# Editing a minibinder against a cupin protein

The target was a cupin domain-containing protein from Bacteroidota, a member of a family built around a β-barrel. Its binding site consisted mainly of strands and adjoining loops.

Target sequence: MNNSKFAQMNQLPHLQVGNLKLFPFAGDKLMTVQADLPKGSIAAKHSHPHEQMSYVVKGQVKVRMKGEEFTLSQGGVVHFPSNEEHELEAVEDTLLLDIFTPVREDFIQKLKEAAK

Starting sequence of the 90-residue minibinder: MNKKIQKVLDKFVEKMLPVALASDEVNEAELQKQIKKLKKLSKEEQKLFKKMALLYMNYDPDIYGKESLEYIAKQLARLILVAARNKAAQ

Computed backbone of the complex, before any changes:
Amino acid sequence: MNNSKFAQMNQLPHLQVGNLKLFPFAGDKLMTVQADLPKGSIAAKHSHPHEQMSYVVKGQVKVRMKGEEFTLSQGGVVHFPSNEEHELEAVEDTLLLDIFTPVREDFIQKLKEAAK
Amino acid sequence: MNKKIQKVLDKFVEKMLPVALASDEVNEAELQKQIKKLKKLSKEEQKLFKKMALLYMNYDPDIYGKESLEYIAKQLARLILVAARNKAAQ
């Protein structure tokens, strides 16, 4: 399926979703996504069947889930169980590393459509 | 209908552009005024506006379309603010 063993994430094709840039890199069962969130941008509230971890590489985000709101800075991580509704707001320019299982096939399809 | 709602969307974008160069916040008073105008549209027109706004933001309407008109309008307003701030920094 995916023949790449390694990549420089910011050199990969990306998706533009709202103000966010998403750089997916897929294995067979895992996907990592670098997400660039400019200050003030929001990863709009949604859910998906994929389990997710979001790790703050740089910056600061407000996380809203389960009726709570909390802030994560560099080194912070949040777990989103399958189908957990969540929203992220960048308090400052933020770089996230998101991890999904299974692979977000919807992202792969969108990248193929954008390449045409 | 698409032409009517496209004009409504264009007007929303125009009205939500920040007035001041240093604006860091969505103009909530203007947002609420615009939401009130949107709510005068028919239910079908409101549904079309939501879909068109999501597509404008490059969001999948099938995933995000269940959210309220108010929520989607606020996200569009935030997108406009962030985009305008990035241009002003050039």
């Amino acid at each position: 399926m995916n023949n790449s063993k390694f990549a420089q994430m910011n050199q990969l094709p990306h998706l533009q979703v709202g103000n966010l840039k998403l750089f997916p890199f897929a294995g067979d069962k895992l996907m990592t996504v670098q997400a660039d969130l400019p200050k003030g941008s929001i990863a709009a509230k949604h859910s998906h069947p994929h389990e997710q971890m979001s790790y703050v590489v740089k910056g600061q985000v407000k996380v809203r889930m389960k009726g709570e709101e909390f802030t994560l800075s560099q080194g912070g991580v949040v777990h989103f169980p399958s189908n957990e509704e969540h929203e992220l707001e960048a308090v400052e320019d933020t770089l996230l590393l998101d991890i999904f299982t299974p692979v977000r096939e919807d992202f792969i399809q969108k990248l193929k459509e954008a390449a045409k | 209908m698409n032409k009517k709602i496209q004009k409504v969307l264009d007007k929303f974008v125009e009205k939500m552009l920040p007035v001041a160069l240093a604006s860091d916040e969505v103009n909530e008073a203007e947002l609420q005024k615009q939401i009130k105008k949107l709510k005068k549209l028919s239910k079908e027109e409101q549904k079309l506006f939501k879909k068109m706004a999501l597509l404008y933001m490059n969001y999948d309407p099938d995933i995000y379309g269940k959210e309220s008109l108010e929520y989607i309008a606020k996200q569009l307003a935030r997108l406009i603010l962030v985009a305008a701030r990035n241009k002003a920094a050039q």

Each design made one edit to the running best, initially the starting binder. All structures and binding effects described here were predicted by computation, and none was measured experimentally.

## Design 1: R78L

Binder R78, in helix 5, rested against target I42 and formed a salt bridge with target E89. Against the target, R78L made for a far worse predicted binder. No reliable bound arrangement emerged, and the edit was dropped. Leucine lacks both the reach and the charge of arginine, and either loss might have mattered.

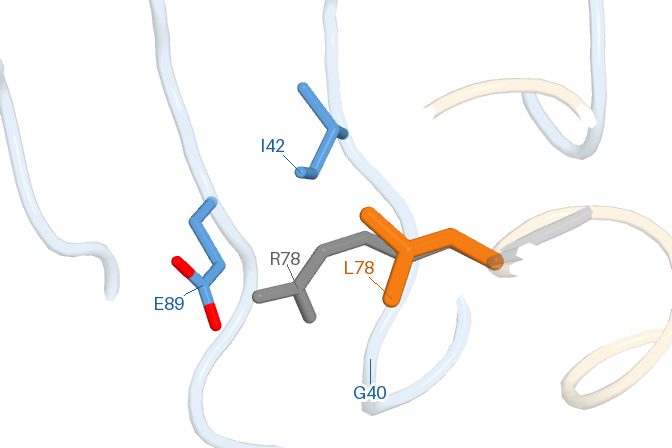
R78L laid onto the earlier design's pose, with the old side chain in gray, the new one in orange and target G40, I42 and E89 in blue. Here and below, any dashes link polar atoms that lie close in one sampled model; a bond that most other predictions lack is treated as absent in the text.

## Design 2: Y64V

Binder Y64, in helix 4, lay across target A44, K45 and H46. With Y64V, the modelled binder appeared to hold the target about as tightly. Valine only grazed target K45, while small contact changes appeared elsewhere. The aromatic ring therefore seemed dispensable, but without a gain the running best kept tyrosine.

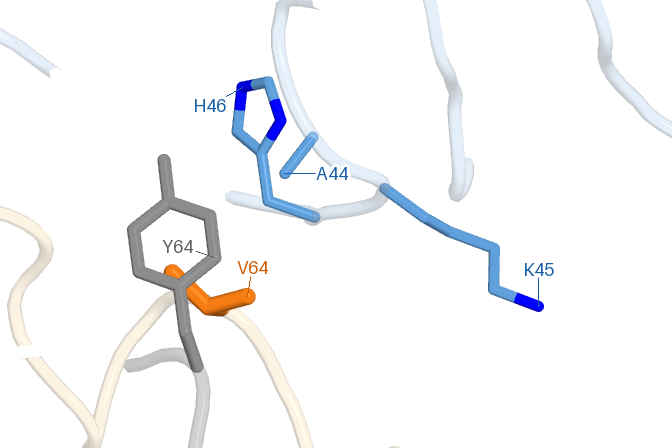
Y64V beside target A44, K45 and H46.

## Design 3: Y64H

Histidine replaced the same binder tyrosine over target A44, K45 and H46. Y64H was predicted to destabilize the complex and was set aside. The binder's placement became uncertain. Since valine had been tolerated, this position may have preferred a hydrophobic surface to a more polar ring.

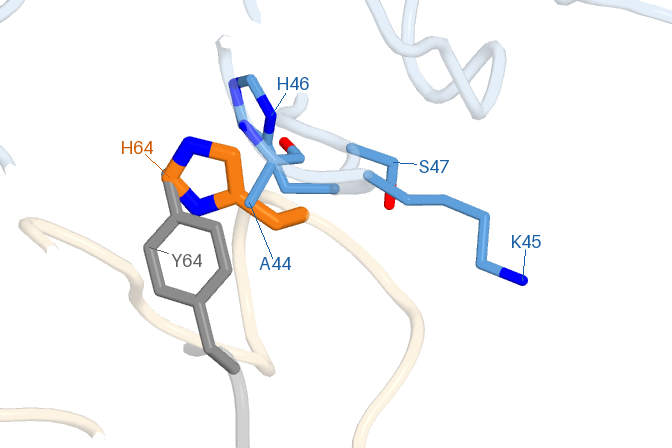
Y64H laid onto the earlier design's pose, with target A44, K45, H46 and S47.

## Design 4: R78K

Lysine replaced binder R78, which touched target I42 and paired with target E89. The computed effect of R78K on binding was about neutral, and arginine stayed. Lysine still leaned on I42 but made no salt bridge. A long, positively charged side chain thus seemed to matter more than that particular ion pair.

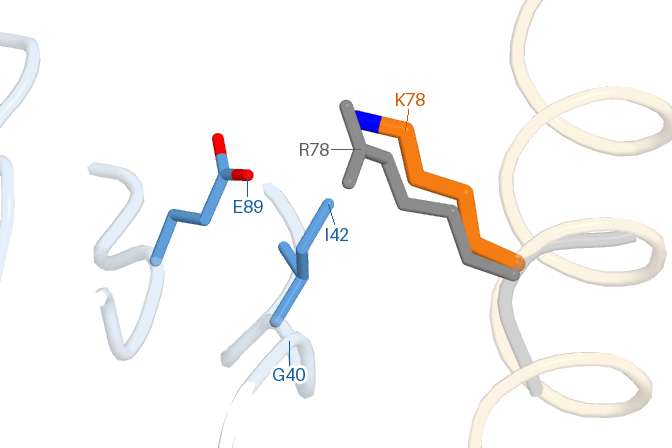
R78K near target G40, I42 and E89.

## Design 5: Y59L

Binder Y59, in a loop, nestled against target V17, G18 and A44 and hydrogen-bonded to the backbone of target I42. Y59L made for a worse predicted binder and was discarded. Its new contacts could not be assigned reliably. Leucine has neither a broad ring nor a hydroxyl, so it probably could not link these two stretches of the target as tyrosine had.

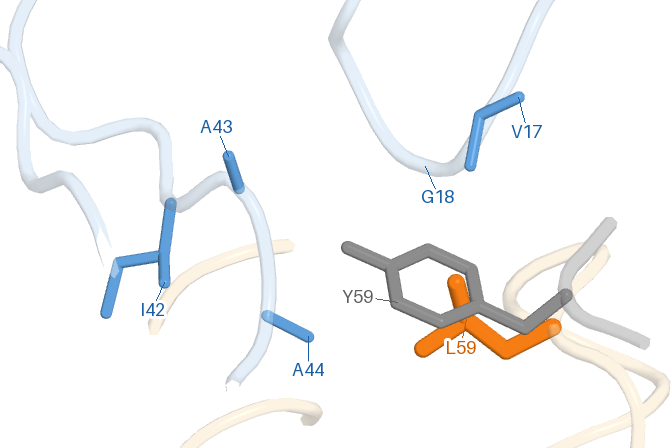
Y59L among target V17, G18, I42, A43 and A44.

## Design 6: Q75F

Binder Q75, in helix 5, only brushed target I42. With Q75F, the binder was predicted to grip the target less tightly, so the edit was not kept. The model gave no dependable geometry for the complex. A bulky, rigid ring may have needed more room than lay between the helix and the target.

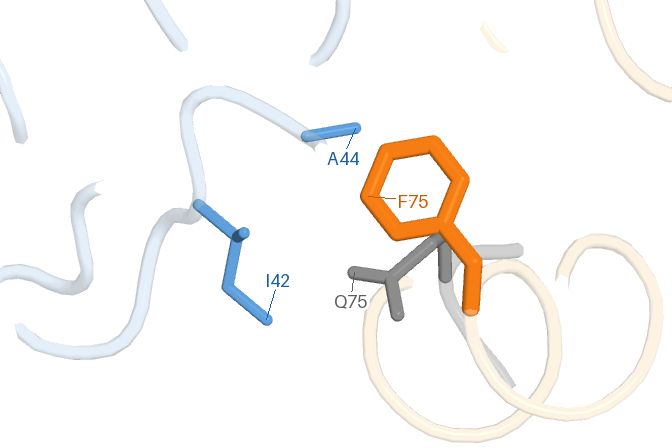
Q75F facing target I42 and A44.

## Design 7: V82Q

Binder V82, farther along helix 5, sat against target N19 and G40. V82Q greatly destabilized the modelled complex, and valine was retained. No trustworthy binding mode remained. Because glycine has no side chain, G40 allows a close approach, which plausibly suited compact valine better than the longer, polar glutamine.

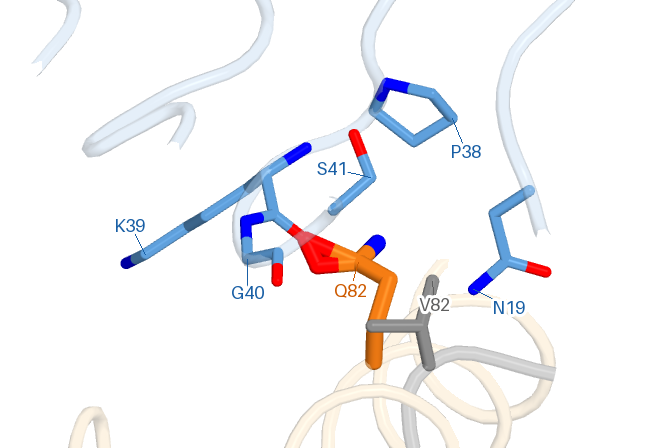
V82Q beside target N19, P38, K39, G40 and S41.

## Design 8: N58G

Binder N58, in a loop, touched target Q16 and hydrogen-bonded to its backbone. The predicted effect of N58G on binding was detrimental, and the running best stood. The variant could not be positioned with confidence. Glycine removed the side chain and may also have loosened the segment holding binder M57 and Y59 against the target.

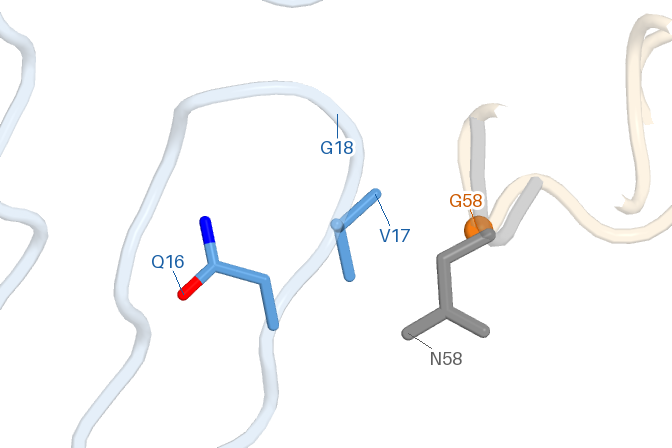
N58G alongside target Q16, V17 and G18.

## Design 9: E67N

Binder E67, in a loop, formed a salt bridge with target K45 but also lay near the negatively charged target E85. Against the target, E67N made for a better predicted binder and became the running best.

Asparagine hydrogen-bonded to the backbone of K45. Elsewhere, binder V82 gained contact with target S41, while binder Y64 lost its packing against K45. Relief from charge repulsion, together with the backbone bond, probably outweighed the lost salt bridge. Ion pairs on a protein surface often contribute little because water competes for both partners.

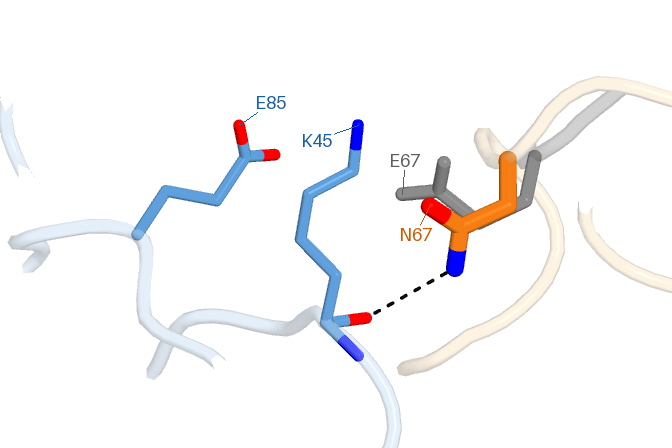
E67N with target K45 and E85.

## Design 10: K66R

Binder K66, the neighboring loop residue, made only glancing contact with target S47 and E85. With K66R, the binder was expected to bind about as tightly, and lysine stayed. Arginine found no lasting partner on the target. The result was consistent with exchanging one flexible, positive side chain for another at the edge of the interface.

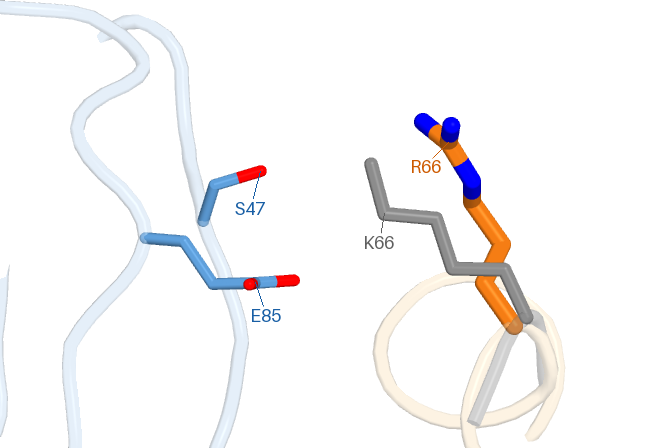
K66R near target S47 and E85.

## Design 11: R78L

In the running best, now carrying E67N, binder R78 touched target I42 without a salt bridge to target E89. R78L severely destabilized the computed complex and was again rejected. The bound arrangement was unresolved. With no bridge to lose, this result strengthened the inference that the length or charged character shared by arginine and lysine was what counted.

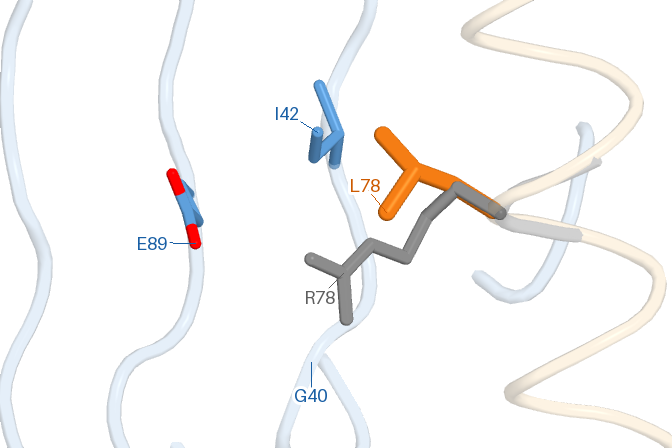
R78L laid onto the earlier design's pose, with target G40, I42 and E89.

## Design 12: K66H

Histidine replaced binder K66, which skimmed target S47 and E85. The predicted effect of K66H on binding was strongly detrimental, and the edit was dropped. No convincing placement emerged, and lysine's faint contacts did not explain so large a loss. Since arginine had been tolerated and histidine is mostly neutral, positive charge near E85 may have helped.

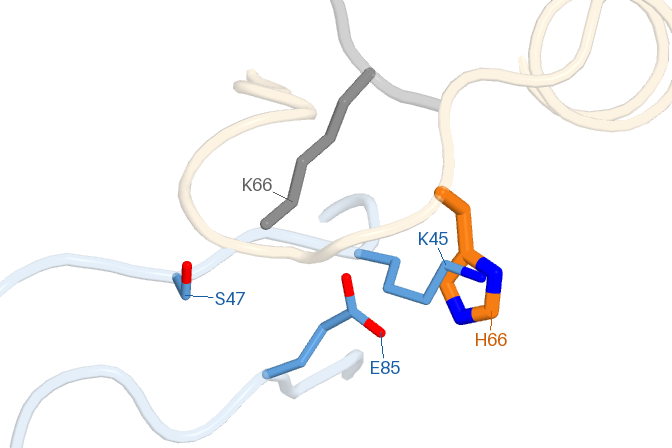
K66H laid onto the earlier design's pose, with target K45, S47 and E85.

## Design 13: Y71E

Binder Y71, in helix 5, lay against target K45 and E87, hydrogen-bonding to the K45 backbone and to E87. Y71E made for an essentially unchanged binder in the prediction, so tyrosine remained. Glutamate formed a salt bridge with K45, and binder Q75 gained contact with target A44. These interactions apparently compensated for those of the tyrosine.

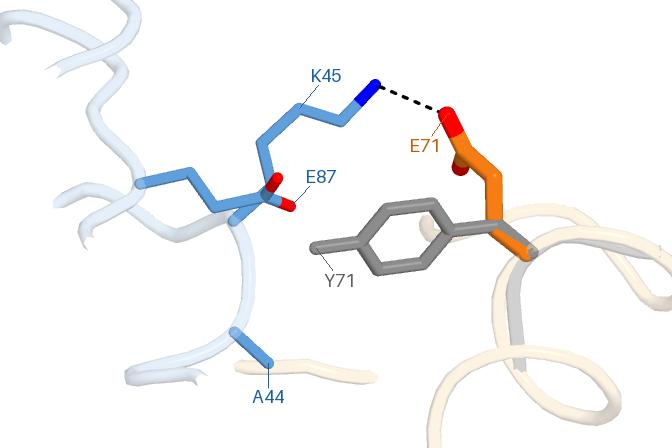
Y71E beside target A44, K45 and E87.

## Design 14: L79N

Binder L79, in helix 5, rested on the target loop at G18 and N19. With L79N, the modelled binder appeared to bind more tightly, and the edit joined E67N in the running best.

Asparagine hydrogen-bonded to target N19, through both backbone and side-chain interactions. It is close to leucine in shape but carries an amide, which probably suited this polar loop by satisfying groups that leucine could only cover.

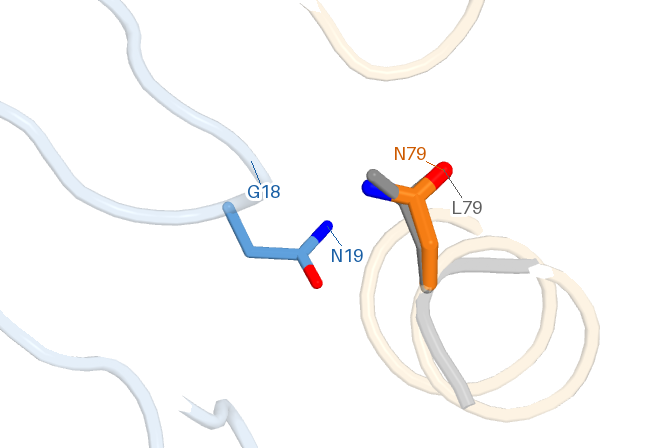
L79N facing target G18 and N19.

## Design 15: D60W

In the running best, binder loop residue D60 formed a salt bridge with K110 on a target helix. D60W was predicted to destabilize the complex greatly and was not carried forward.

Tryptophan pressed against target L15, V17, F107 and K110. Elsewhere, binder D24 paired with target K39 and binder N58 bonded to the target Q16 backbone. However, binder Y59 lost a hydrogen bond to the target A44 backbone, and binder R85 came near the like charge of K39. The added contacts seemingly could not repay these disturbances and the loss of the K110 bridge.

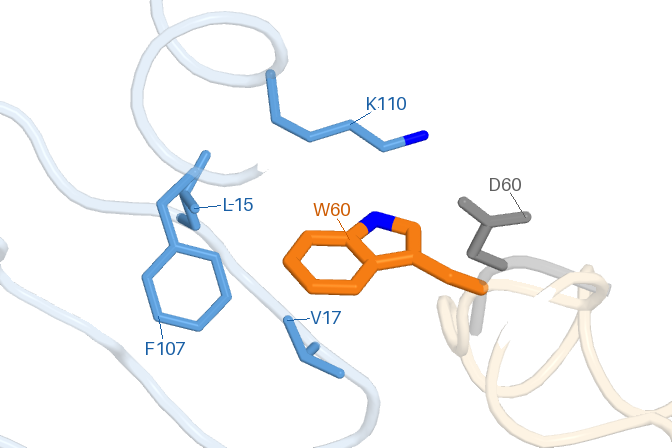
D60W among target L15, V17, F107 and K110.

## Design 16: N58S

Binder N58 by now touched target Q16, V17 and G18 only lightly. The computed effect of N58S on binding was highly detrimental, so asparagine stayed. The variant had no well-defined position on the target, and the old contacts were too slight to explain the loss. Since glycine had also fared poorly, asparagine may have supported the shape of the binder's own loop.

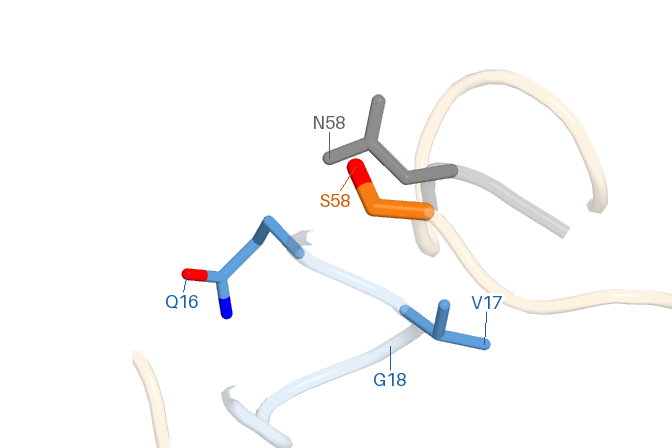
N58S laid onto the earlier design's pose, with target Q16, V17 and G18.

## Design 17: Q75V

In the running best, binder Q75 leaned on target I42. Against the target, Q75V made for a better predicted binder and was kept. Valine settled against target A44, and binder R85 gained packing against target K39. Taken with the poorer result for phenylalanine, this suggested a space suited to a small hydrophobic side chain.

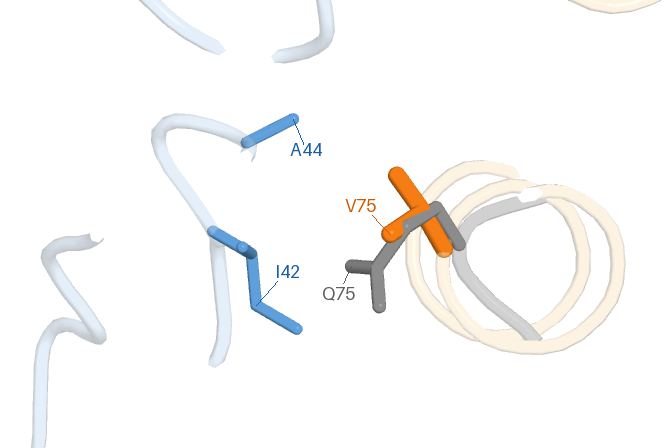
Q75V facing target I42 and A44.

## The resulting binder

The overall best design carried E67N/Q75V/L79N. It was predicted to bind far better than the starting binder, and its interface was modelled with confidence.

Final sequence: MNKKIQKVLDKFVEKMLPVALASDEVNEAELQKQIKKLKKLSKEEQKLFKKMALLYMNYDPDIYGKNSLEYIAKVLARNILVAARNKAAQ

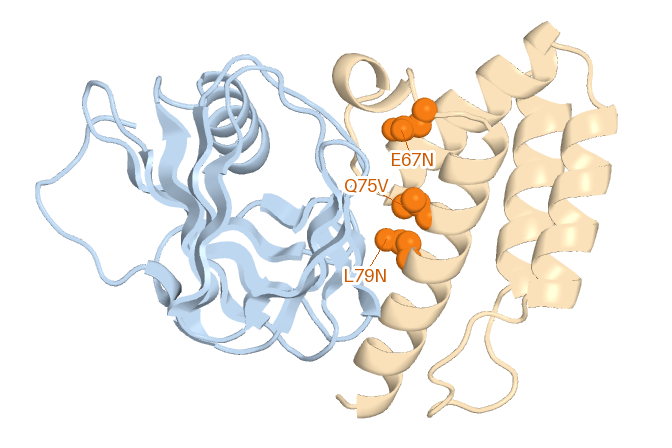
The whole final complex, with the target in pale blue, the binder in pale orange and the side chains changed by E67N/Q75V/L79N as orange spheres.

## What this target wants from a binder

The predictions favored a binder that hydrogen-bonded to the target's backbone. Binder M57 bonded through its own backbone to target G18, and binder Y59 reached the backbone of target I42 and A44. Binder N67 and Y71 did the same at target K45, as did binder R85 at target K39, which also formed a salt bridge with binder D24. Neutral amides were preferred at binder position 67, near an acidic target residue, and at position 79, opposite target N19.

Among the other binder positions, the predictions favored compact hydrophobic side chains at 75 and 82, long positive ones at 66 and 78, and an intact N58, Y59 and D60 loop segment. There was more latitude at 64, where valine could replace tyrosine, and at 71, where glutamate could.

The binder edits to avoid, by these predictions, were bulky aromatics at 60 or 75, histidine at 64 or 66, leucine at 59 or 78, glutamine at 82, and glycine or serine at 58.